The target is a PRELI/MSF1 domain-containing protein from Magnoliopsida.

Target sequence: MVRAYSQEHTYKHPWERVTSASWRKFADPENKRILSHILEVDTLNHKLDSISGRLYTTRAITIHAPGPWFLRKIIRQDICHCVESTVVDAQSRSMQLSTRNISLEKYIEVEEKIRYDPHPDNPKLWTVCKQETSIRIKPLSALASMAEKIEQKCVDKFQANSAKGREVMERMCKYLEAESRGISA

Starting nanobody, numbered sequentially along the chain: QVQLVESGGGLVQAGGSLRLSCAASGATFSELAMTWFRQAPGKEREFVAAVSKDGNTTTYLPSVKGRFTISRDNAKNTVYLQMSSLKPEDTAVYYCGGSEEDYIPSEDKYPYWGQGTQVTVSS

The predicted pose of the binder on its target:
């Protein structure tokens, strides 16, 4: 079964500030406390396409993702590895991220697509973030008969972690705003 | 305690529009995240849309995205669901829910619910 949903969030900050916050969010110590489920972020590739002017980045993200106790008897590790692919086009002011798990794929597929664009109502000062998420328990796994319950718990956990991500982004945007005005955060 | 009252349901032809309202009382409305769920006969409740306390985060079921818009008016203690391009499969009882937690398509995270308003879309 697949659970899918779309989220939209308005950052009342310019696109350039929001995309800078996205790049810097994992470096700040307070953000690391808020995002304690993220254990490691490694940039695997960072490539400018000279023809299009687009910047492509691939990151590996290691996540502490313990399941309910009954899943641990089947899934013996608490660690999930994900790959994030990012495309930034500064000319068109668009940033797109696509994330999927590459571990535990026998049991669960999680896909997340995020884009940041200038907000249509205030494109100079605001940014809209649009997120598409899908979560699927594999039907041939030993857990298929419990898939709805497991999917719901994964949705709850994912939504909680997404909210922490938005909190970190809002915090980073405030910090960068203060920095641009010469005010210490 | 917290009371949520839905209104605005009715019968509408496919392709038509309706605006649902949910008035809240008995709580500080600006501290509630608000949601709409729906339940068709013989089916479980299905998440439709949610809006955060500050109005800056919205979440939609993909099948309604682009057709439905959730919004809130904190001065009137009211959340709205503007529905357009309605389809027969949108026929259901629509429930308004509220929570002090911000984010959530999950029904069990909303302790406050209204009694529902019927939406019927004829072909």
């Amino acid at each position: 079964m697949v659970r899918a949903y779309s989220q939209e969030h308005t950052y009342k900050h310019p696109w350039e500030r929001v995309t800078s916050a996205s790049w810097r969010k994992f470096a700040d110590p307070e953000n690391k406390r808020i995002l304690s489920h993220i254990l490691e972020v490694d940039t695997l590739n960072h490539k400018l396409d000279s023809i299009s002017g687009r910047l492509y980045t691939t990151r590996a993200i290691t996540i502490h993702a313990p399941g309910p106790w009954f899943l641990r008897k089947i899934i013996r590790q608490d660690i999930c590895h994900c790959v994030e692919s990012t495309v930034v086009d500064a000319q068109s002011r668009s940033m797109q991220l696509s994330t999927r798990n590459i571990s535990l794929e026998k049991y669960i597929e999680v896909e997340e697509k995020i884009r940041y664009d200038p907000h249509p109502d205030n494109p100079k000062l605001w940014t809209v973030c649009k997120q598409e998420t899908s979560i699927r328990i594999k039907p041939l796994s030993a857990l298929a008969s419990m898939a709805e319950k497991i999917e719901q718990k994964c949705v709850d956990k994912f939504q909680a972690n997404s909210a922490k991500g938005r909190e970190v982004m809002e915090r980073m945007c405030k910090y960068l705003e203060a920095e641009s005005r010469g005010i210490s955060a | 305690q917290v009371q949520l009252v839905e209104s605005g349901g009715g019968l509408v032809q496919a392709g038509g529009s309706l605006r649902l309202s949910c008035a809240a009382s008995g709580a500080t409305f600006s501290e509630l995240a608000m949601t709409w769920f729906r339940q068709a006969p013989g089916k479980e409740r299905e998440f439709v849309a949610a809006v955060s306390k500050d109005g800056n985060t919205t979440t939609y079921l993909p099948s309604v995205k682009g057709r439905f818009t959730i919004s809130r008016d904190n001065a009137k203690n009211t959340v709205y669901l503007q529905m357009s391009s309605l389809k027969p499969e949108d026929t259901a009882v629509y429930y308004c829910g509220g929570s002090e937690e911000d984010y959530i398509p999950s029904e069990d995270k909303y302790p406050y619910w209204g009694q529902g308003t019927q939406v019927t879309v004829s072909s």

All structures and binding effects here are computed predictions, and none comes from an experiment.

What happens when T57Y, T59Y and S106H bring rings to three small polar positions? In the binder's CDR2, Thr57 hydrogen-bonds to target His9 and rests against Arg166, while Thr59 lies against target Tyr5 and hydrogen-bonds to Gln7. In CDR3, Ser106 hydrogen-bonds to target Gln152 and Asp156. The result is a large predicted loss. No reliable pose emerges, perhaps because the rings crowd these sites.

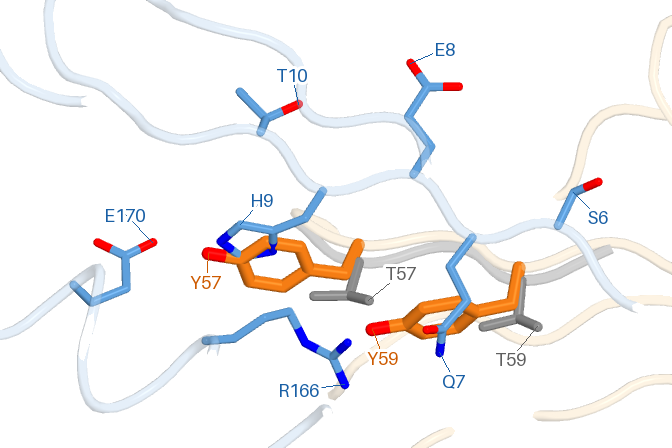
T57Y and T59Y overlaid on the baseline pose near target Gln7, His9 and Arg166, with old side chains gray, new ones orange and target residues blue. Each close-up shows one of several predicted models, with close polar atoms joined by dashes; some don't hold up in repeat predictions, and the text doesn't count them.

How do the smaller mutations T57V and T59N fare alongside D108L? They replace the same threonines and remove a CDR3 charge near the like-charged target Asp156. The variant is predicted to be strongly deleterious. Its placement is uncertain, but valine lacks threonine's hydroxyl, so hydrogen bonding may matter as well as size.

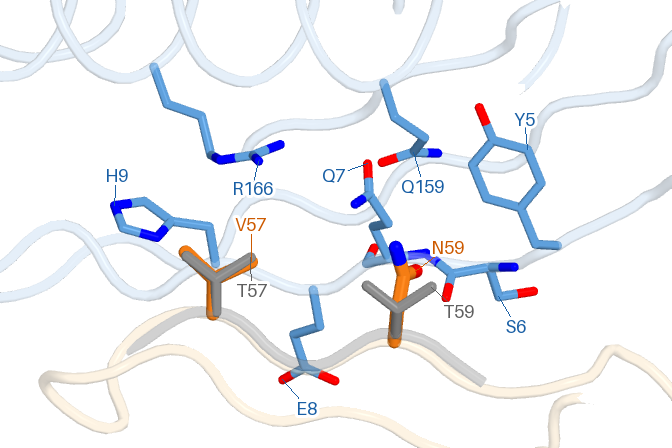
T57V and T59N overlaid on the baseline pose near target Tyr5, Gln7 and His9.

What about changing CDR3 alone, with Y103L, P105N and S106A? Binder Tyr103 lies against target Gln159 and Ala160, Pro105 against Val155, and Ser106 bonds to Gln152 and Asp156. Predicted affinity is lower. Asn105 gains a hydrogen bond to target Gln159, but Leu103 and Ala106 make no lasting contact, which probably loosens the loop's hold on the helix.

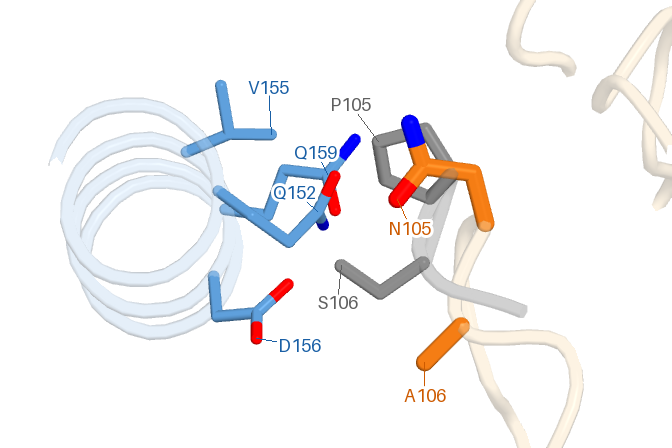
P105N and S106A beside target Gln152, Val155, Asp156 and Gln159.

What do the larger side chains of T57L, Y103W and K109R do? Binder Thr57 bonds to target His9, Tyr103 meets Gln159, and Lys109 in CDR3 only grazes Asp156. The variant is expected to hurt badly. It cannot be placed with confidence, though losing the Thr57 hydroxyl is again a possible cause.

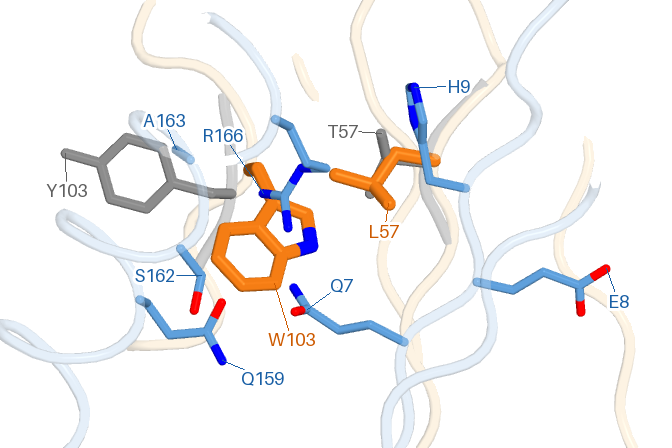
T57L and Y103W overlaid on the baseline pose near target His9, Gln159 and Arg166.

How does the binder respond to N56Y, Y103R and D108P? Its CDR2 residue Asn56 bonds through the backbone to target His9 and Thr10, while Tyr103 and Asp108 face the target helix. These mutations are predicted to weaken binding. Tyr56 keeps the backbone bonds, leans on target Thr10 and Lys12, and hydrogen-bonds to the latter. However, Arg103 and Pro108 find no stable partner and Pro105 leaves target Val155, so the cost probably lies in CDR3.

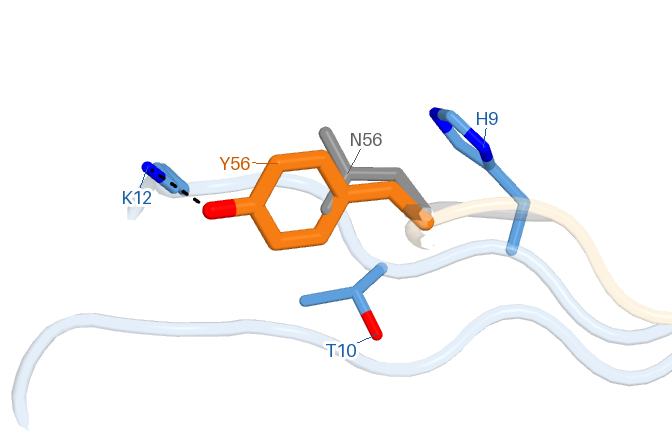
N56Y beside target His9, Thr10 and Lys12.

What follows from the modest swaps T59V, Y103F and P105A? They remove the hydroxyl that bonds to target Gln7, the hydroxyl of the ring beside Gln159, and the proline ring against Val155. A large loss is predicted. With no dependable pose the cause stays open, although valine would preserve the shape of binder Thr59 without its hydrogen bond.

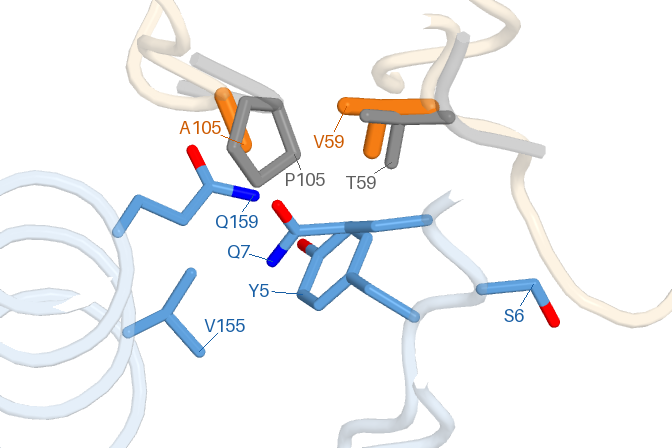
T59V and P105A near target Tyr5, Gln7 and Val155.

What if the side chains stay polar, as in T57E, T59S and S106Y? The original residues bond to target His9, Gln7 and the Gln152/Asp156 pair, respectively. Predicted affinity is much lower. The model settles on no clear pose, suggesting that polar groups also need the right reach and shape.

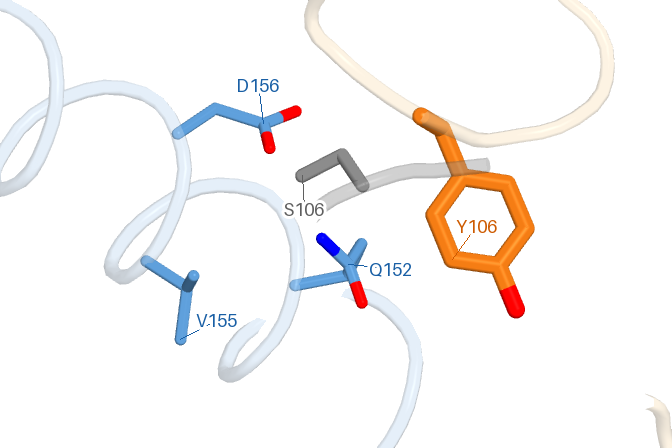
S106Y overlaid on the baseline pose near target Gln152, Val155 and Asp156.

Where do N56D, T59K and Y103H lead? Binder Asn56 pairs with target Thr10, Thr59 sits against Tyr5 and Gln7, and Tyr103 touches Gln159 and Ala160. The combination is predicted to be highly deleterious. The pose is again uncertain, and a long, charged lysine may fit poorly where threonine sat.

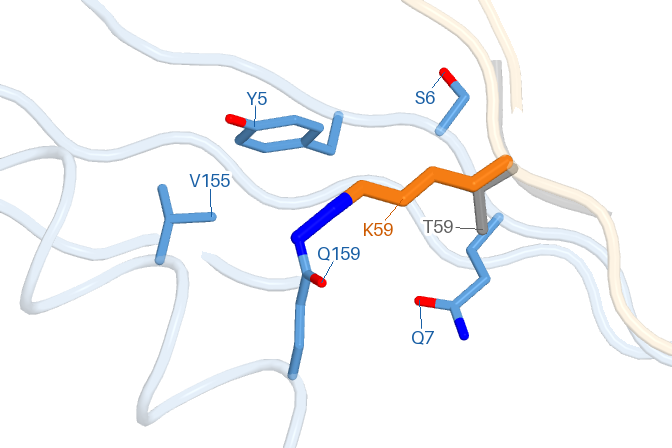
T59K near target Tyr5, Ser6 and Gln7.

What comes of D54N, T58L and I104W? Binder Asp54 in CDR2 and Ile104 in CDR3 have no persistent target contact, and Thr58 pairs backbone to backbone with target Glu8. This is a predicted gain, and the variant becomes the baseline. Asn54 stays free, Leu58 keeps the pairing, and Trp104 brushes target Gln7, Gln159 and Arg166. The indole may fill space between strand and helix, but such light contacts do not fully explain the gain.

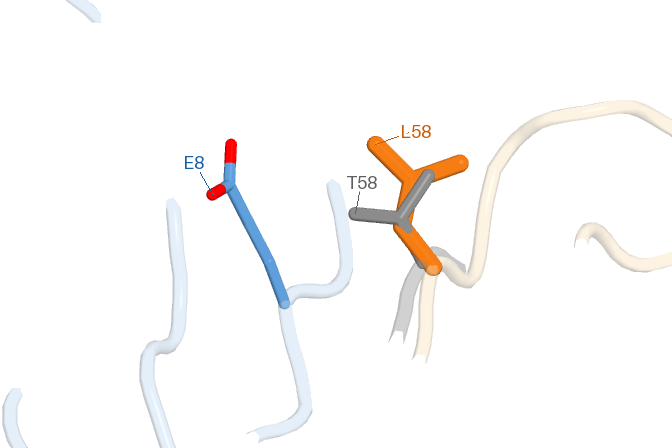
T58L beside target Glu8.

How does this baseline take T57R, P105I and S106T? Binder Thr57 bonds to target His9, Pro105 now rests on Val155 and Gln159, and Ser106 bonds to Gln152 and Asp156. The mutations are expected to hurt severely. No trustworthy pose is found, and one possible reason is that Arg57 would bring positive charge close to target Arg166.

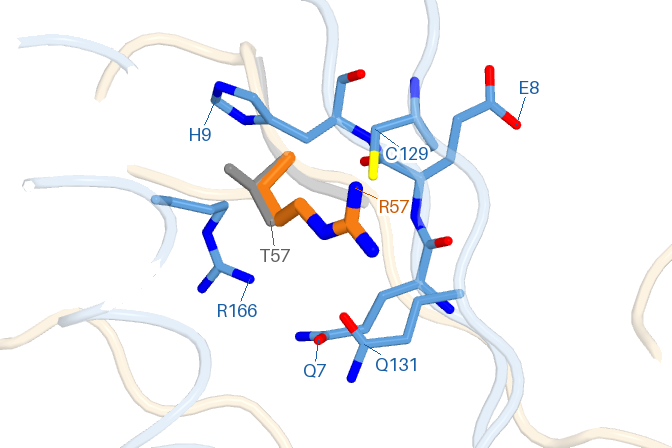
T57R overlaid on the baseline pose near target His9 and Arg166.

And if P105I comes with N56L and L58V instead? Binder Pro105 touches target Val155 and Gln159, while Asn56 and Leu58 hold the target strand through their backbones. The variant is predicted to strengthen binding, and all three mutations carry forward. The backbone bonds survive, Leu56 adds packing on target Thr10, and Val58 on Glu8. Ile105 reaches target Tyr5 as well as its old partners, and binder Thr57 gains contact with Gln7. More nonpolar packing around an intact strand pairing is the likely reason.

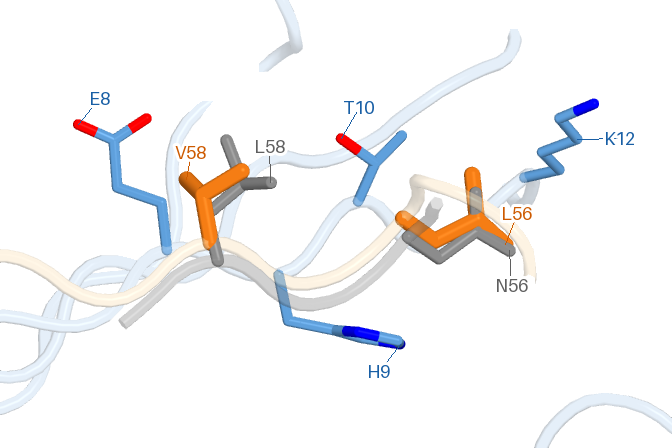
N56L and L58V beside target Glu8, His9 and Thr10.

What is the effect of V58L, Y103L and D108S? Binder Val58 pairs with and leans on target Glu8, while Tyr103 and Asp108 by now have no regular partner. The set is predicted to be beneficial and becomes the baseline. Leu58 keeps only the backbone pairing, Leu103 skims target Gln7 and Gln159, and Ser108 stays clear. The contacts explain little, though removing an acid near an acidic helix may help.

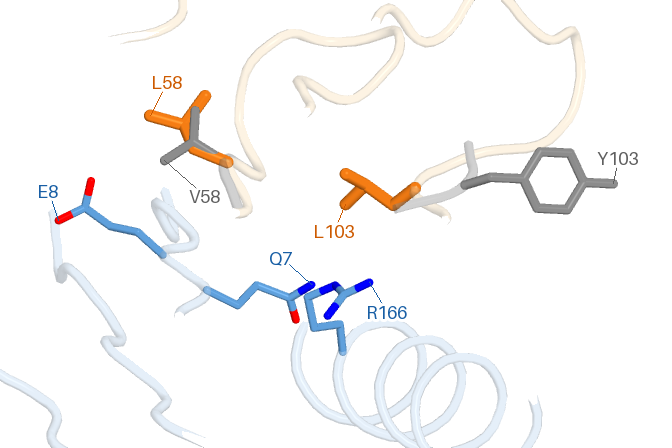
V58L and Y103L near target Gln7, Glu8 and Arg166.

What do L56Q, D102G and S106M bring? Binder Leu56 lies against target Thr10, Asp102 in CDR3 holds nothing, and Ser106 bonds to Gln152 and Asp156. The variant is predicted to be about neutral, so the baseline stands. Gln56 adds a hydrogen bond to the backbone of target Thr10, and Gly102 stays free. Met106 packs against target Arg3, Gln152 and Val155, while binder Ser108 picks up a bond to Gln152. These contacts may offset the lost serine bonds.

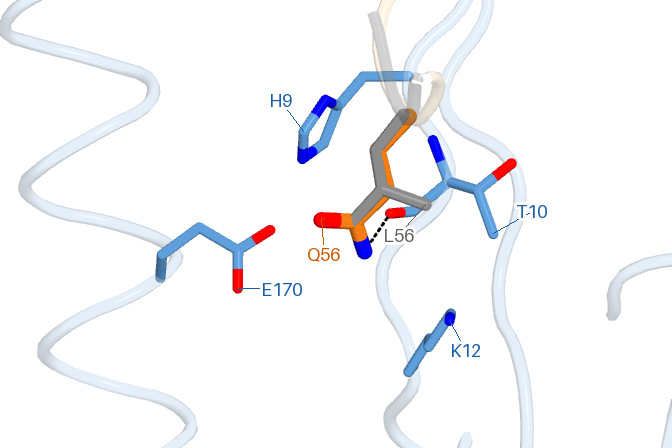
L56Q beside target His9, Thr10 and Lys12.

How about L56V, L58F and S106K? The binder's two leucines bond through their backbones to target Glu8, His9 and Thr10, and Ser106 to Gln152 and Asp156. Predicted affinity falls sharply. Phe58 keeps its pairing and Lys106 forms a salt bridge with target Asp156, but the bond to Gln152 goes. Val56 touches target His9 without bonding to it. The salt bridge may not repay these losses, though the contacts hardly explain so large a drop.

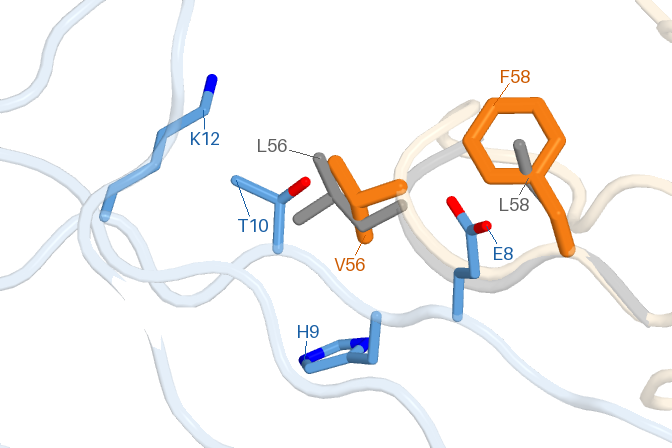
L56V and L58F beside target Glu8, His9 and Thr10.

What happens with T57D, L58K and S106N? Binder Thr57 sits against target Gln7 and Arg166 and bonds to His9, Leu58 pairs with Glu8, and Ser106 bonds to Gln152 and Asp156. The outcome is a predicted loss. Asp57 keeps the His9 bond and forms a salt bridge with target Arg166, Lys58 adds a backbone bond to Gln7, and Asn106 bonds to Asp156 but only touches Gln152. Stripping water from the new charges may cost more than they return.

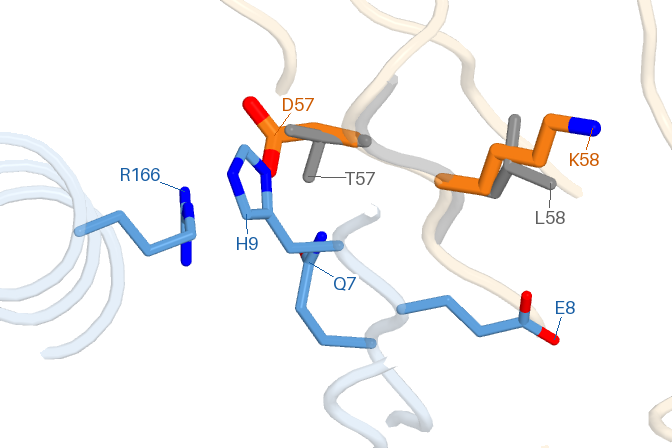
T57D and L58K beside target Gln7, Glu8, His9 and Arg166.

What do T57V, T59S and I105T do together? The binder's threonines bond to target His9 and Gln7, while Ile105 packs against Tyr5, Val155 and Gln159. They are predicted to weaken binding greatly. The nanobody shifts, none of the new residues holds a contact, and binder Leu56, Lys65 and Ser106 lose links to target His9, Glu132 and Gln152. The replaced side chains probably help fix the binder's position.

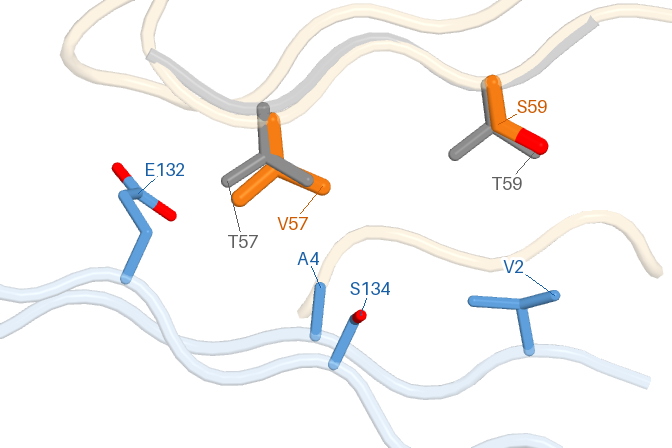
T57V and T59S, with the old binder overlaid on the new pose, shown with target Val2, Ala4, Glu132 and Ser134.

The best design overall carries D54N, N56L, T58L, Y103L, I104W, P105I and D108S. Its modelled interface is confident, and its predicted binding is far stronger than the starting nanobody's.

Final sequence: QVQLVESGGGLVQAGGSLRLSCAASGATFSELAMTWFRQAPGKEREFVAAVSKNGLTLTYLPSVKGRFTISRDNAKNTVYLQMSSLKPEDTAVYYCGGSEEDLWISESKYPYWGQGTQVTVSS

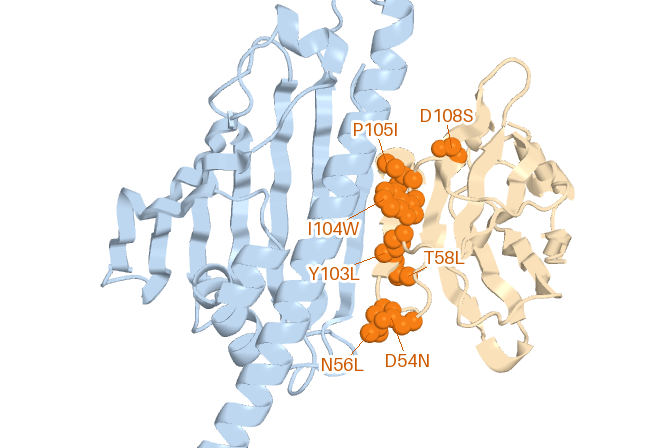
The final complex, with the target pale blue, the binder pale orange and side chains that differ from the start as orange spheres.

What does this target want from a binder? The predictions favor backbone pairing of binder positions 56, 58 and 60 with target Thr10, Glu8 and Ser6, with leucines suiting 56 and 58. In the framework, Pro62 rests on target Ala4 and Tyr5, and Lys65 forms a salt bridge with Glu132. The predictions also favor threonines at binder 57 and 59, small and able to bond to target His9 and Gln7. Every variant replacing either is a predicted loss, although none changes one alone.

Against the helix, the favored binder has bulky nonpolar side chains: Trp104 on target Asp156 and Gln159, and Ile105 on Tyr5, Val155 and Gln159. Binder Ser106 supplies hydrogen bonds to target Gln152 and Asp156, though methionine is tolerated there in one combination. The predictions argue against replacing the two threonines, and against giving up fitted polar contacts just to gain a salt bridge.